# Reshaping a nanobody against a superoxide dismutase family protein

The binder covers a patch of strands and loops where hydrophobic side chains lie beside arginines and an exposed stretch of backbone. This surface belongs to a superoxide dismutase family protein from Polymorphobacter multimanifer. All structures and binding effects here are computed, and none has been tested experimentally.

Target sequence: MRALLPLLLVLSGCAADRATSLGKVGGEAPRLVLTTPLVATNGATIGEAVLTEVASVDRIFIRAKGLPAGRHPVTIHAVARCSGDGFADAGAELPGVLPPIEAESDGRADLFADLPAPRLRGAADARLDADGMALIVRVAGQPIGCAAFRAR

Starting nanobody: EVQLVESGGGLVQAGGFLRLSCELRGSTSSTTAAAWFRQAPGKEREFVAGMFGITIAAEFVKGRFTISRDNAKSTVYLQMSSLKPEDTAIYFCARGKEDDYFSYDEDDLYWGRGTQVTVSS

Co-folded model of the target and the binder:
Amino acid sequence: MRALLPLLLVLSGCAADRATSLGKVGGEAPRLVLTTPLVATNGATIGEAVLTEVASVDRIFIRAKGLPAGRHPVTIHAVARCSGDGFADAGAELPGVLPPIEAESDGRADLFADLPAPRLRGAADARLDADGMALIVRVAGQPIGCAAFRAR
Amino acid sequence: EVQLVESGGGLVQAGGFLRLSCELRGSTSSTTAAAWFRQAPGKEREFVAGMFGITIAAEFVKGRFTISRDNAKSTVYLQMSSLKPEDTAIYFCARGKEDDYFSYDEDDLYWGRGTQVTVSS
């Protein structure tokens, strides 16, 4: 399934924010942008995850809905696959510490962070090599969301 | 055959506004990744803003530009406000050939021919 942006049609000079996506992130200009849905264990889309490559760093953006208020861990996994019990097919957790995704009382949650080494591309150990990568969001120890970035 | 057609450029005084349009014609596949780049004389092309599930904007934009789209017209817009002379450039639209992937370094983008924006002091 192709990832679709949840965009609203703007037909007659209306404000642009009604047709655009979920947020703005400044900083260095990206040379690579990958986007994929964040899916729940039942396959429903609960958000989006975006990876960007800039000259000096790689970055991750996650936006989700329906999370309980608080800080929730996000982990990096070896395989771009969000199937299996508890997203087990995403494979082993890889090194690299991400800050938690932070959810507000209304369930909206955001994470914006630098992606730790290795880089997305350009090295023998690049993350977007043969198996891609996945991100898993956990609430109270339970995997509840997964985003898969296929190899490129 | 796929074409991206930019329009809406022109001459405007500092502090003014413009809306650029980028229409995708002839596409046989859906694509949602879209971005605007600009190139001033003697400079390299630089990223301005894009929509990739979320909106990403260059730091120099600082909220002055808004990106949106109209799916019925296969068109992406860049609404520019508080324009400055340093915004003078040719503005290019780029659309990803795949929904979930956008790479400036690879031949995976459709590019428009560009539209000139000139901001006078």

Numbering runs sequentially along each chain, not by an antibody scheme. Mutations are always in the binder, and each trial is compared with the reference, the best design so far.

## Trial 1: I54R

Is I54R predicted to bind better or worse?

Result: Worse. In CDR2, I54 rests against target V50 and F61, while the arginine variant cannot be placed reliably. A charge probably suits this hydrophobic spot poorly.

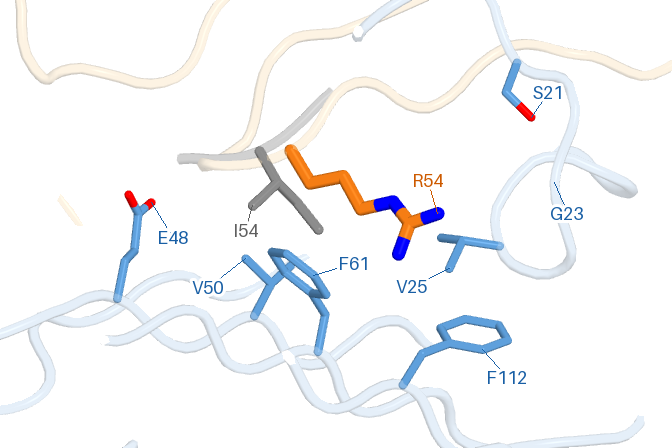
I54R near target V50 and F61, with the old side chain gray, the new one orange and target residues blue. Throughout, dashed lines are the polar contacts of just the one model drawn; the discussion ignores those that don't recur across predictions.

## Trial 2: D105N

Is D105N bad news for predicted binding?

Result: No, it is neutral. This CDR3 position gives up salt bridges to target R31 and R121 but escapes the like charge of target E53. These effects may offset each other. The reference stays.

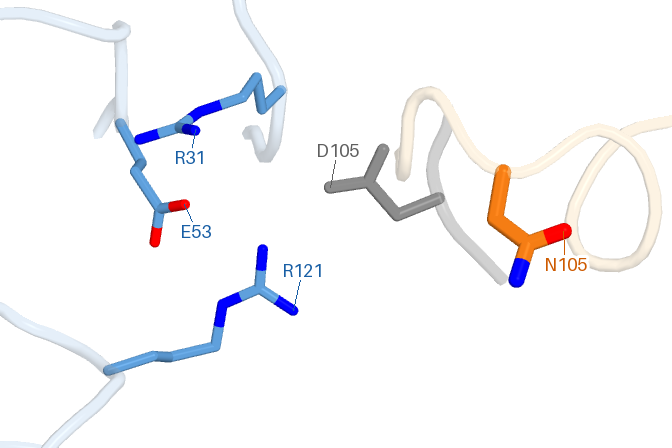
D105N with target R31, E53 and R121.

## Trial 3: I54L and T55L

Does the modelled variant bind more tightly or more loosely?

Result: Far more tightly, and it becomes the reference. L55 takes over target V50 and F61, where threonine only grazed the target. L54 moves against target E48 and R63, with a backbone hydrogen bond to E48. The extra hydrophobic coverage may help, though neither mutation is tested alone.

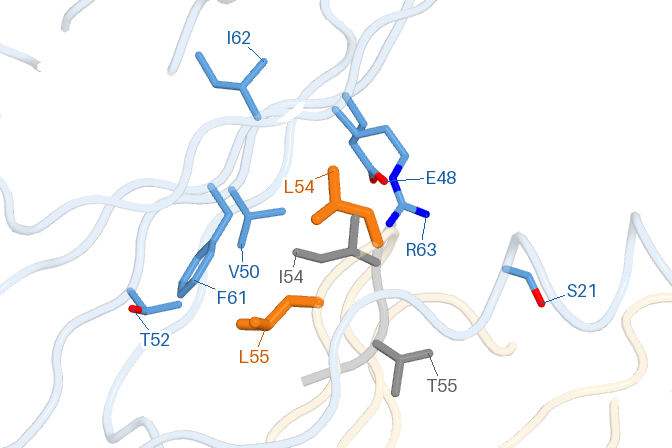
I54L and T55L with target E48, V50, F61 and R63.

## Trial 4: I56F

Does I56F improve or weaken predicted binding?

Result: It weakens it. I56 only brushes target L22, whereas phenylalanine reaches target V25 and T52. However, the binder shifts, losing L54's hydrogen bond and E59's contacts with target E28 and A29. That cost may outweigh the gain.

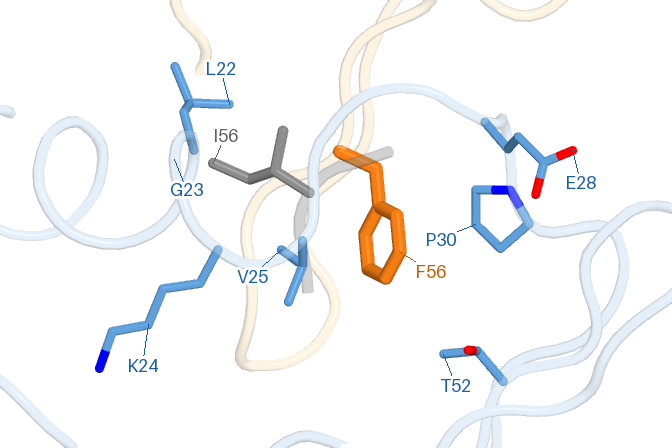
I56F with target L22, V25 and T52.

## Trial 5: A58P and Y101N

Does this pair spell trouble in the model?

Result: Yes, predicted binding suffers badly, and no dependable pose emerges. A58 hardly meets the target, but Y101 lies against target L32, L34 and R152. Losing the ring or constraining CDR2 with proline could be responsible.

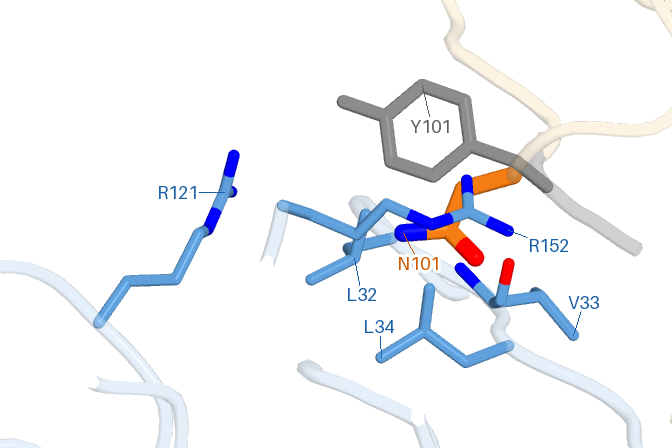
Y101N, overlaid on the reference pose, with target L32, L34 and R152.

## Trial 6: Y101F and S103P

Is the expected grip tighter or looser?

Result: Far looser. F101 forms a backbone hydrogen bond with target V33 in place of tyrosine's side-chain contacts. P103 meets target A29 and P30 but cannot donate serine's hydrogen bond to the target R31 backbone. L55 also leaves target V50 and F61. Either mutation could drive this rearrangement.

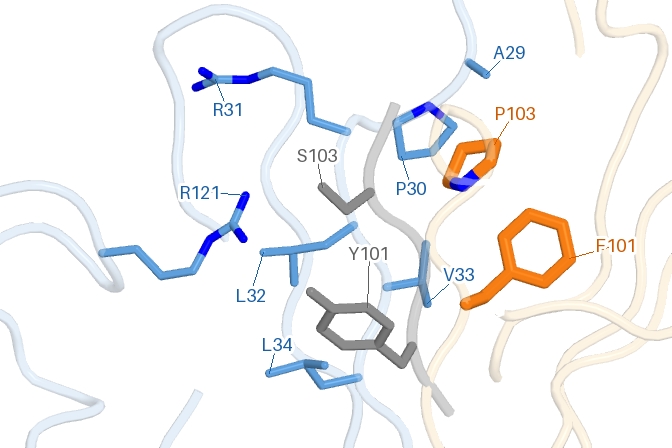
Y101F and S103P with target A29 through L34.

## Trial 7: I56V and S103L

Is this variant a better or worse prospect for binding?

Result: Neither; the prediction is about the same, so the reference stays. V56 remains peripheral, and L103 trades serine's hydrogen bond for contact with target L32. Binder A57 gains target V25, perhaps compensating for lost salt bridges to target R31 and R121.

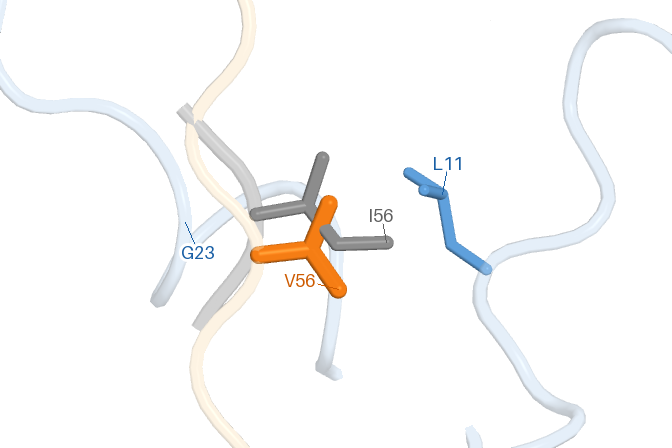
I56V with target L11 and G23, the old binder overlaid on the new pose.

## Trial 8: F102Y

Does F102Y hurt predicted binding?

Result: Yes, binding drops in the model. Tyrosine keeps the backbone hydrogen bond to target V33 and adds side-chain contact there. The pose shifts, however, separating L55 from target F61 and loosening Y104's contact with target R31, which may explain the drop.

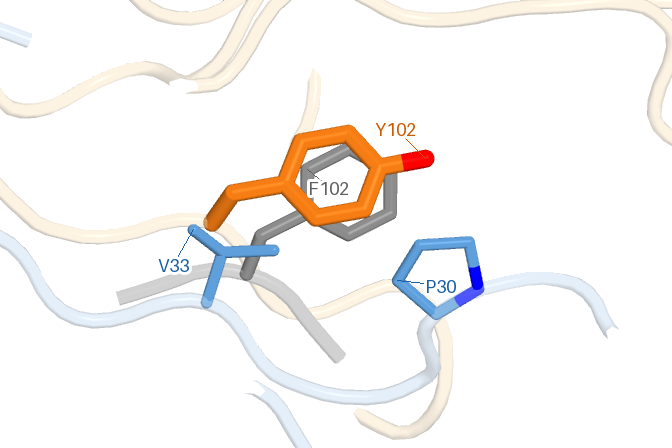
F102Y with target P30 and V33.

## Trial 9: D100L

Does D100L tighten or loosen the computed interaction?

Result: It loosens it greatly. Leucine keeps the backbone hydrogen bond to target T35 and leans on that residue, but loses aspartate's salt bridges to target R150 and R152. D105's bridge to target R31 also goes. A bulky hydrophobic group seems ill suited beside these arginines.

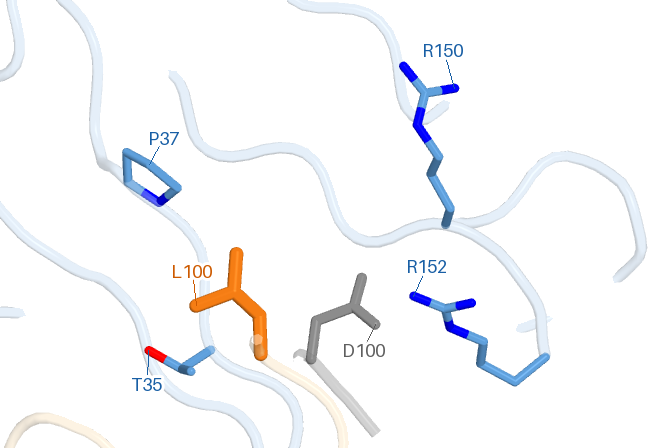
D100L with target T35, R150 and R152.

## Trial 10: D100E and D105E

Do the longer acids bind better or worse in the model?

Result: Worse. E100 holds target T35 but loses the bridges to target R150 and R152 despite keeping its charge. E105 adds a bridge to target R121 while remaining near target E53. Geometry may matter as much as charge, though the two effects cannot be separated.

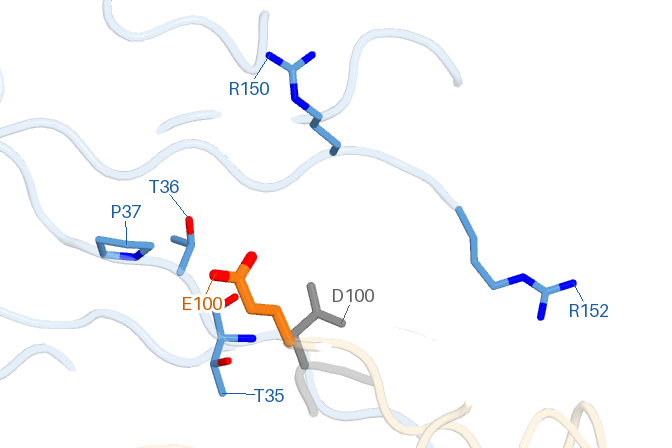
D100E with target T35, R150 and R152.

## Trial 11: F52L and Y104D

Is this pair bad news for predicted affinity?

Result: No, good news: it rises, making this the reference. L52 touches target V33 and T35, where phenylalanine touched P30 and V33. D104 keeps the backbone bond to target R31 but leaves target P30, which binder F102 now meets. Binder D99 gains a backbone hydrogen bond to target R152, while L54 and E59 lose theirs to target E48 and A29. Neither mutation can be credited alone.

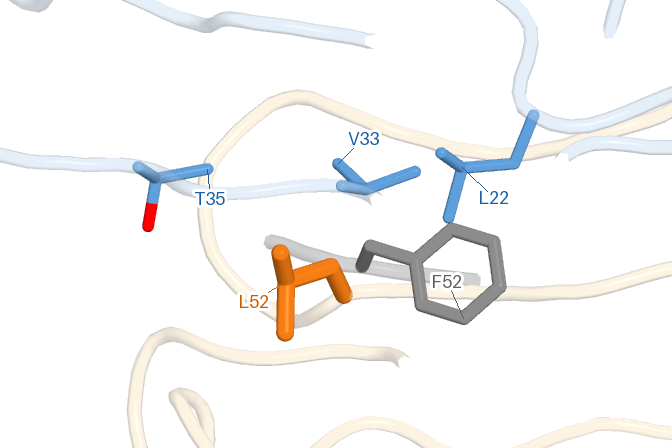
F52L with target V33 and T35, the old binder overlaid on the new pose.

## Trial 12: D100G

Is D100G expected to hold more tightly or more loosely?

Result: Neither; it holds about as well, and the reference stays. Glycine keeps the backbone bond to target T35, although the side-chain hydrogen bond goes. D100 already lacks its salt bridges in this reference, so there may be little to lose.

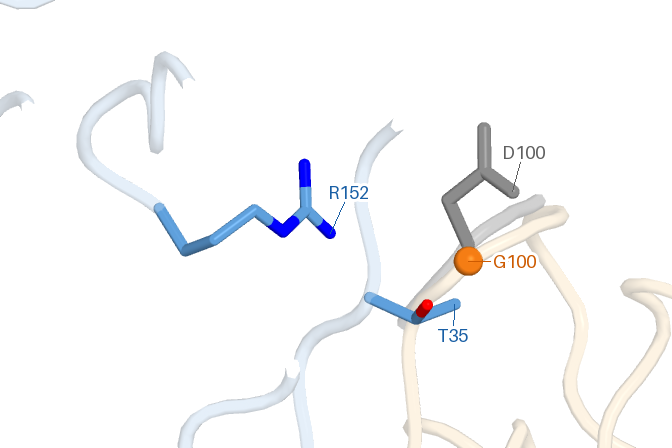
D100G with target T35 and R152.

## Trial 13: A57G and S103G

Do two glycines make predicted binding better or worse?

Result: Far worse, and the pose becomes uncertain. A57 only skims target A19, and S103 target R31 and L32, so direct contacts do not explain this. Added loop flexibility is one possibility.

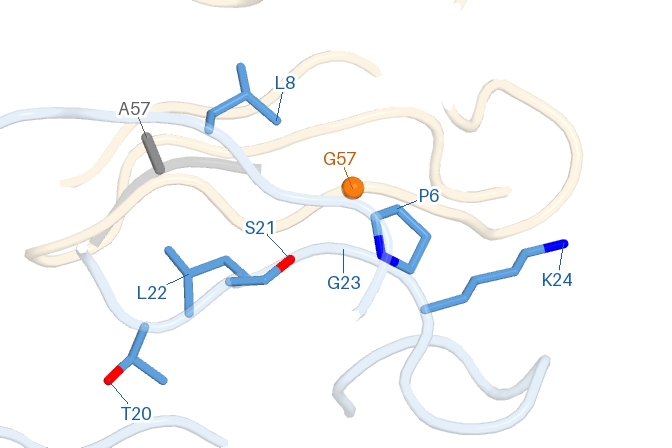
A57G, overlaid on the reference pose, near target T20 through K24.

## Trial 14: E59Q and D99T

Does removing these charges harm computed binding?

Result: No, it changes little, and the reference stays. Neither E59 nor Q59 holds a lasting contact. T99 lacks D99's backbone hydrogen bond to target R152, which therefore seems dispensable.

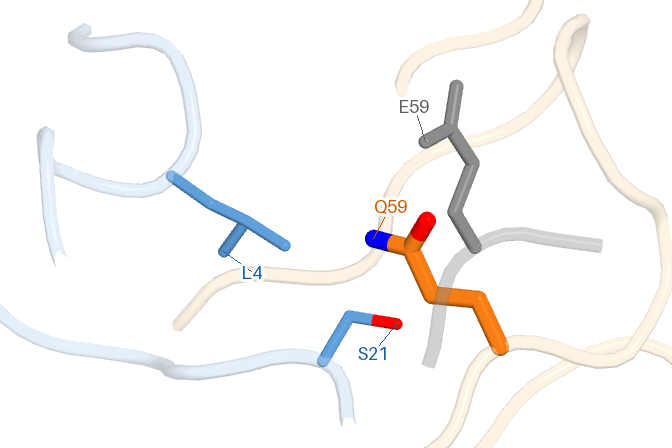
E59Q with target L4 and S21, the old binder overlaid on the new pose.

## Trial 15: Y101H

Is the modelled hold tighter or looser with Y101H?

Result: Looser. Histidine still meets target L32 and L34 but not R152. Binder D108 gains a salt bridge to that arginine as D99 loses its hydrogen bond. The smaller, more polar ring probably covers this site less well.

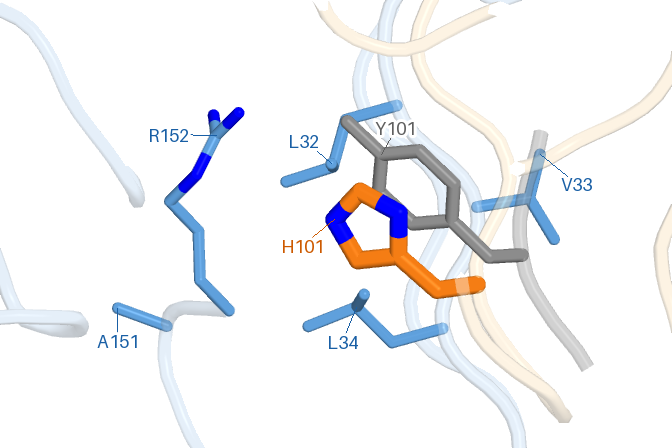
Y101H with target L32, L34 and R152.

## Trial 16: I56F

Does I56F give better or worse predicted binding in the current reference?

Result: Better, and it is carried forward. Isoleucine only grazes target L22 and V33, while phenylalanine settles against both and P30. Unlike in trial 4, the binder carries L52 and D104, and the smaller residue at 52 may leave room for the ring.

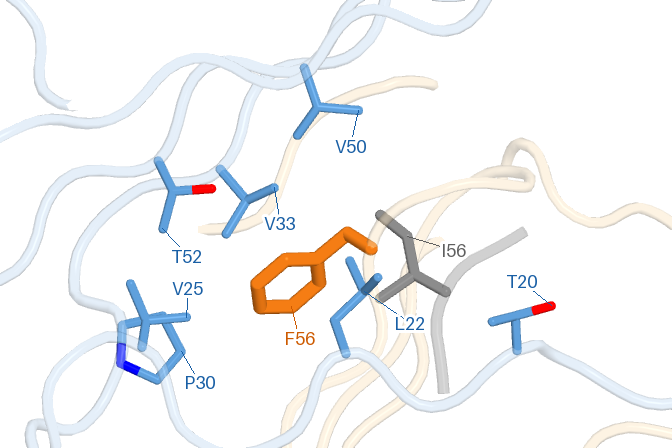
I56F with target L22, P30 and V33.

## Trial 17: F102Y

Is F102Y bad news in this reference?

Result: No, predicted binding rises, and the mutation is kept. Both rings lie against target P30 and V33, with the same backbone bond to V33. The pose shifts, but the contacts do not explain the gain. Since trial 8, binder positions 52, 56 and 104 have changed.

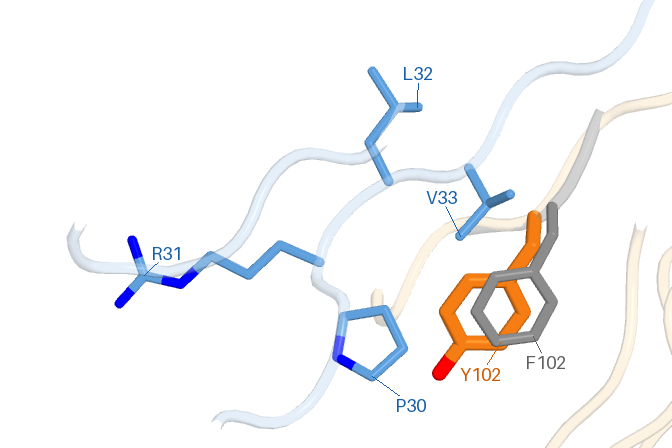
F102Y with target P30 and V33.

## Trial 18: F56I

Is F56I predicted to bind more tightly or more loosely?

Result: Far more loosely, so F56 stays. Its ring spans target V25, P30, V33 and T52, while isoleucine keeps only P30. The larger side chain appears to fill this hydrophobic patch better.

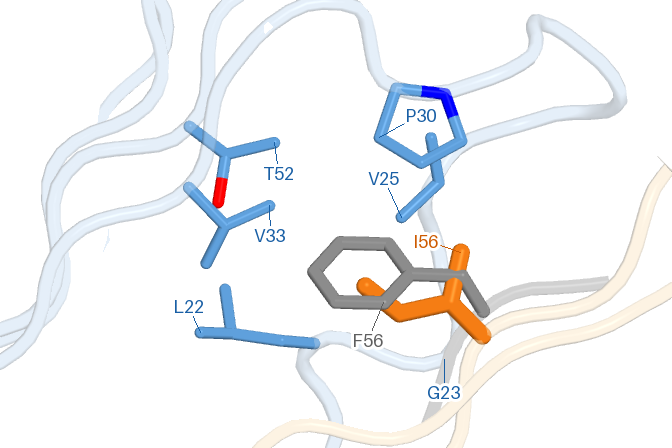
F56I with target V25, P30, V33 and T52.

## What this target wants

The best design comes from trial 17 and carries F52L, I54L, T55L, I56F, F102Y and Y104D. It is predicted to bind far better than the start, with a confidently modelled interface.

Final nanobody: EVQLVESGGGLVQAGGFLRLSCELRGSTSSTTAAAWFRQAPGKEREFVAGMLGLLFAAEFVKGRFTISRDNAKSTVYLQMSSLKPEDTAIYFCARGKEDDYYSDDEDDLYWGRGTQVTVSS

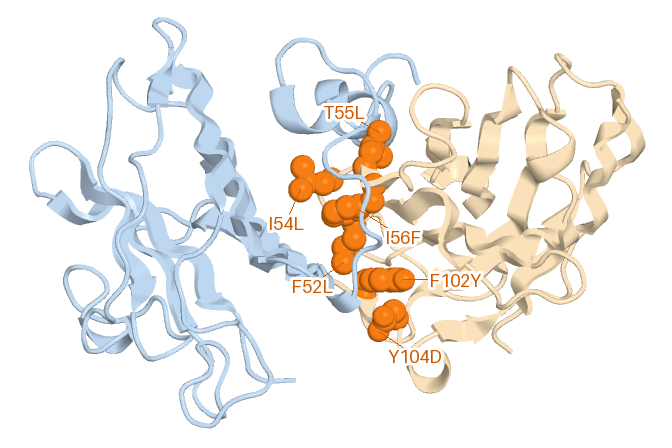
The final complex, with the target pale blue, the binder pale orange and mutated side chains as orange spheres.

The predictions favor a hydrophobic CDR2. L52 meets target V33 and T35, L54 covers target A19, V50 and F61, and L55 now touches target L11. F56 fills the patch around target P30, which framework F47 also contacts.

In CDR3, they favor backbone pairing of binder positions 100, 102 and 104 with target T35, V33 and R31, respectively. Tyrosine is preferred at 101, against target L32, L34 and R152, and at 102 in the final setting. E98 supplies a salt bridge to target R152, while the charges at binder positions 59, 99 and 105 appear dispensable where tested.

The predictions disfavor arginine at binder position 54, leucine at 100 and histidine at 101. The pairs that introduce proline or glycine into the loops also fare poorly. Context matters throughout: F56 and Y102 are favored only after other positions change, so a rejected mutation can deserve another test.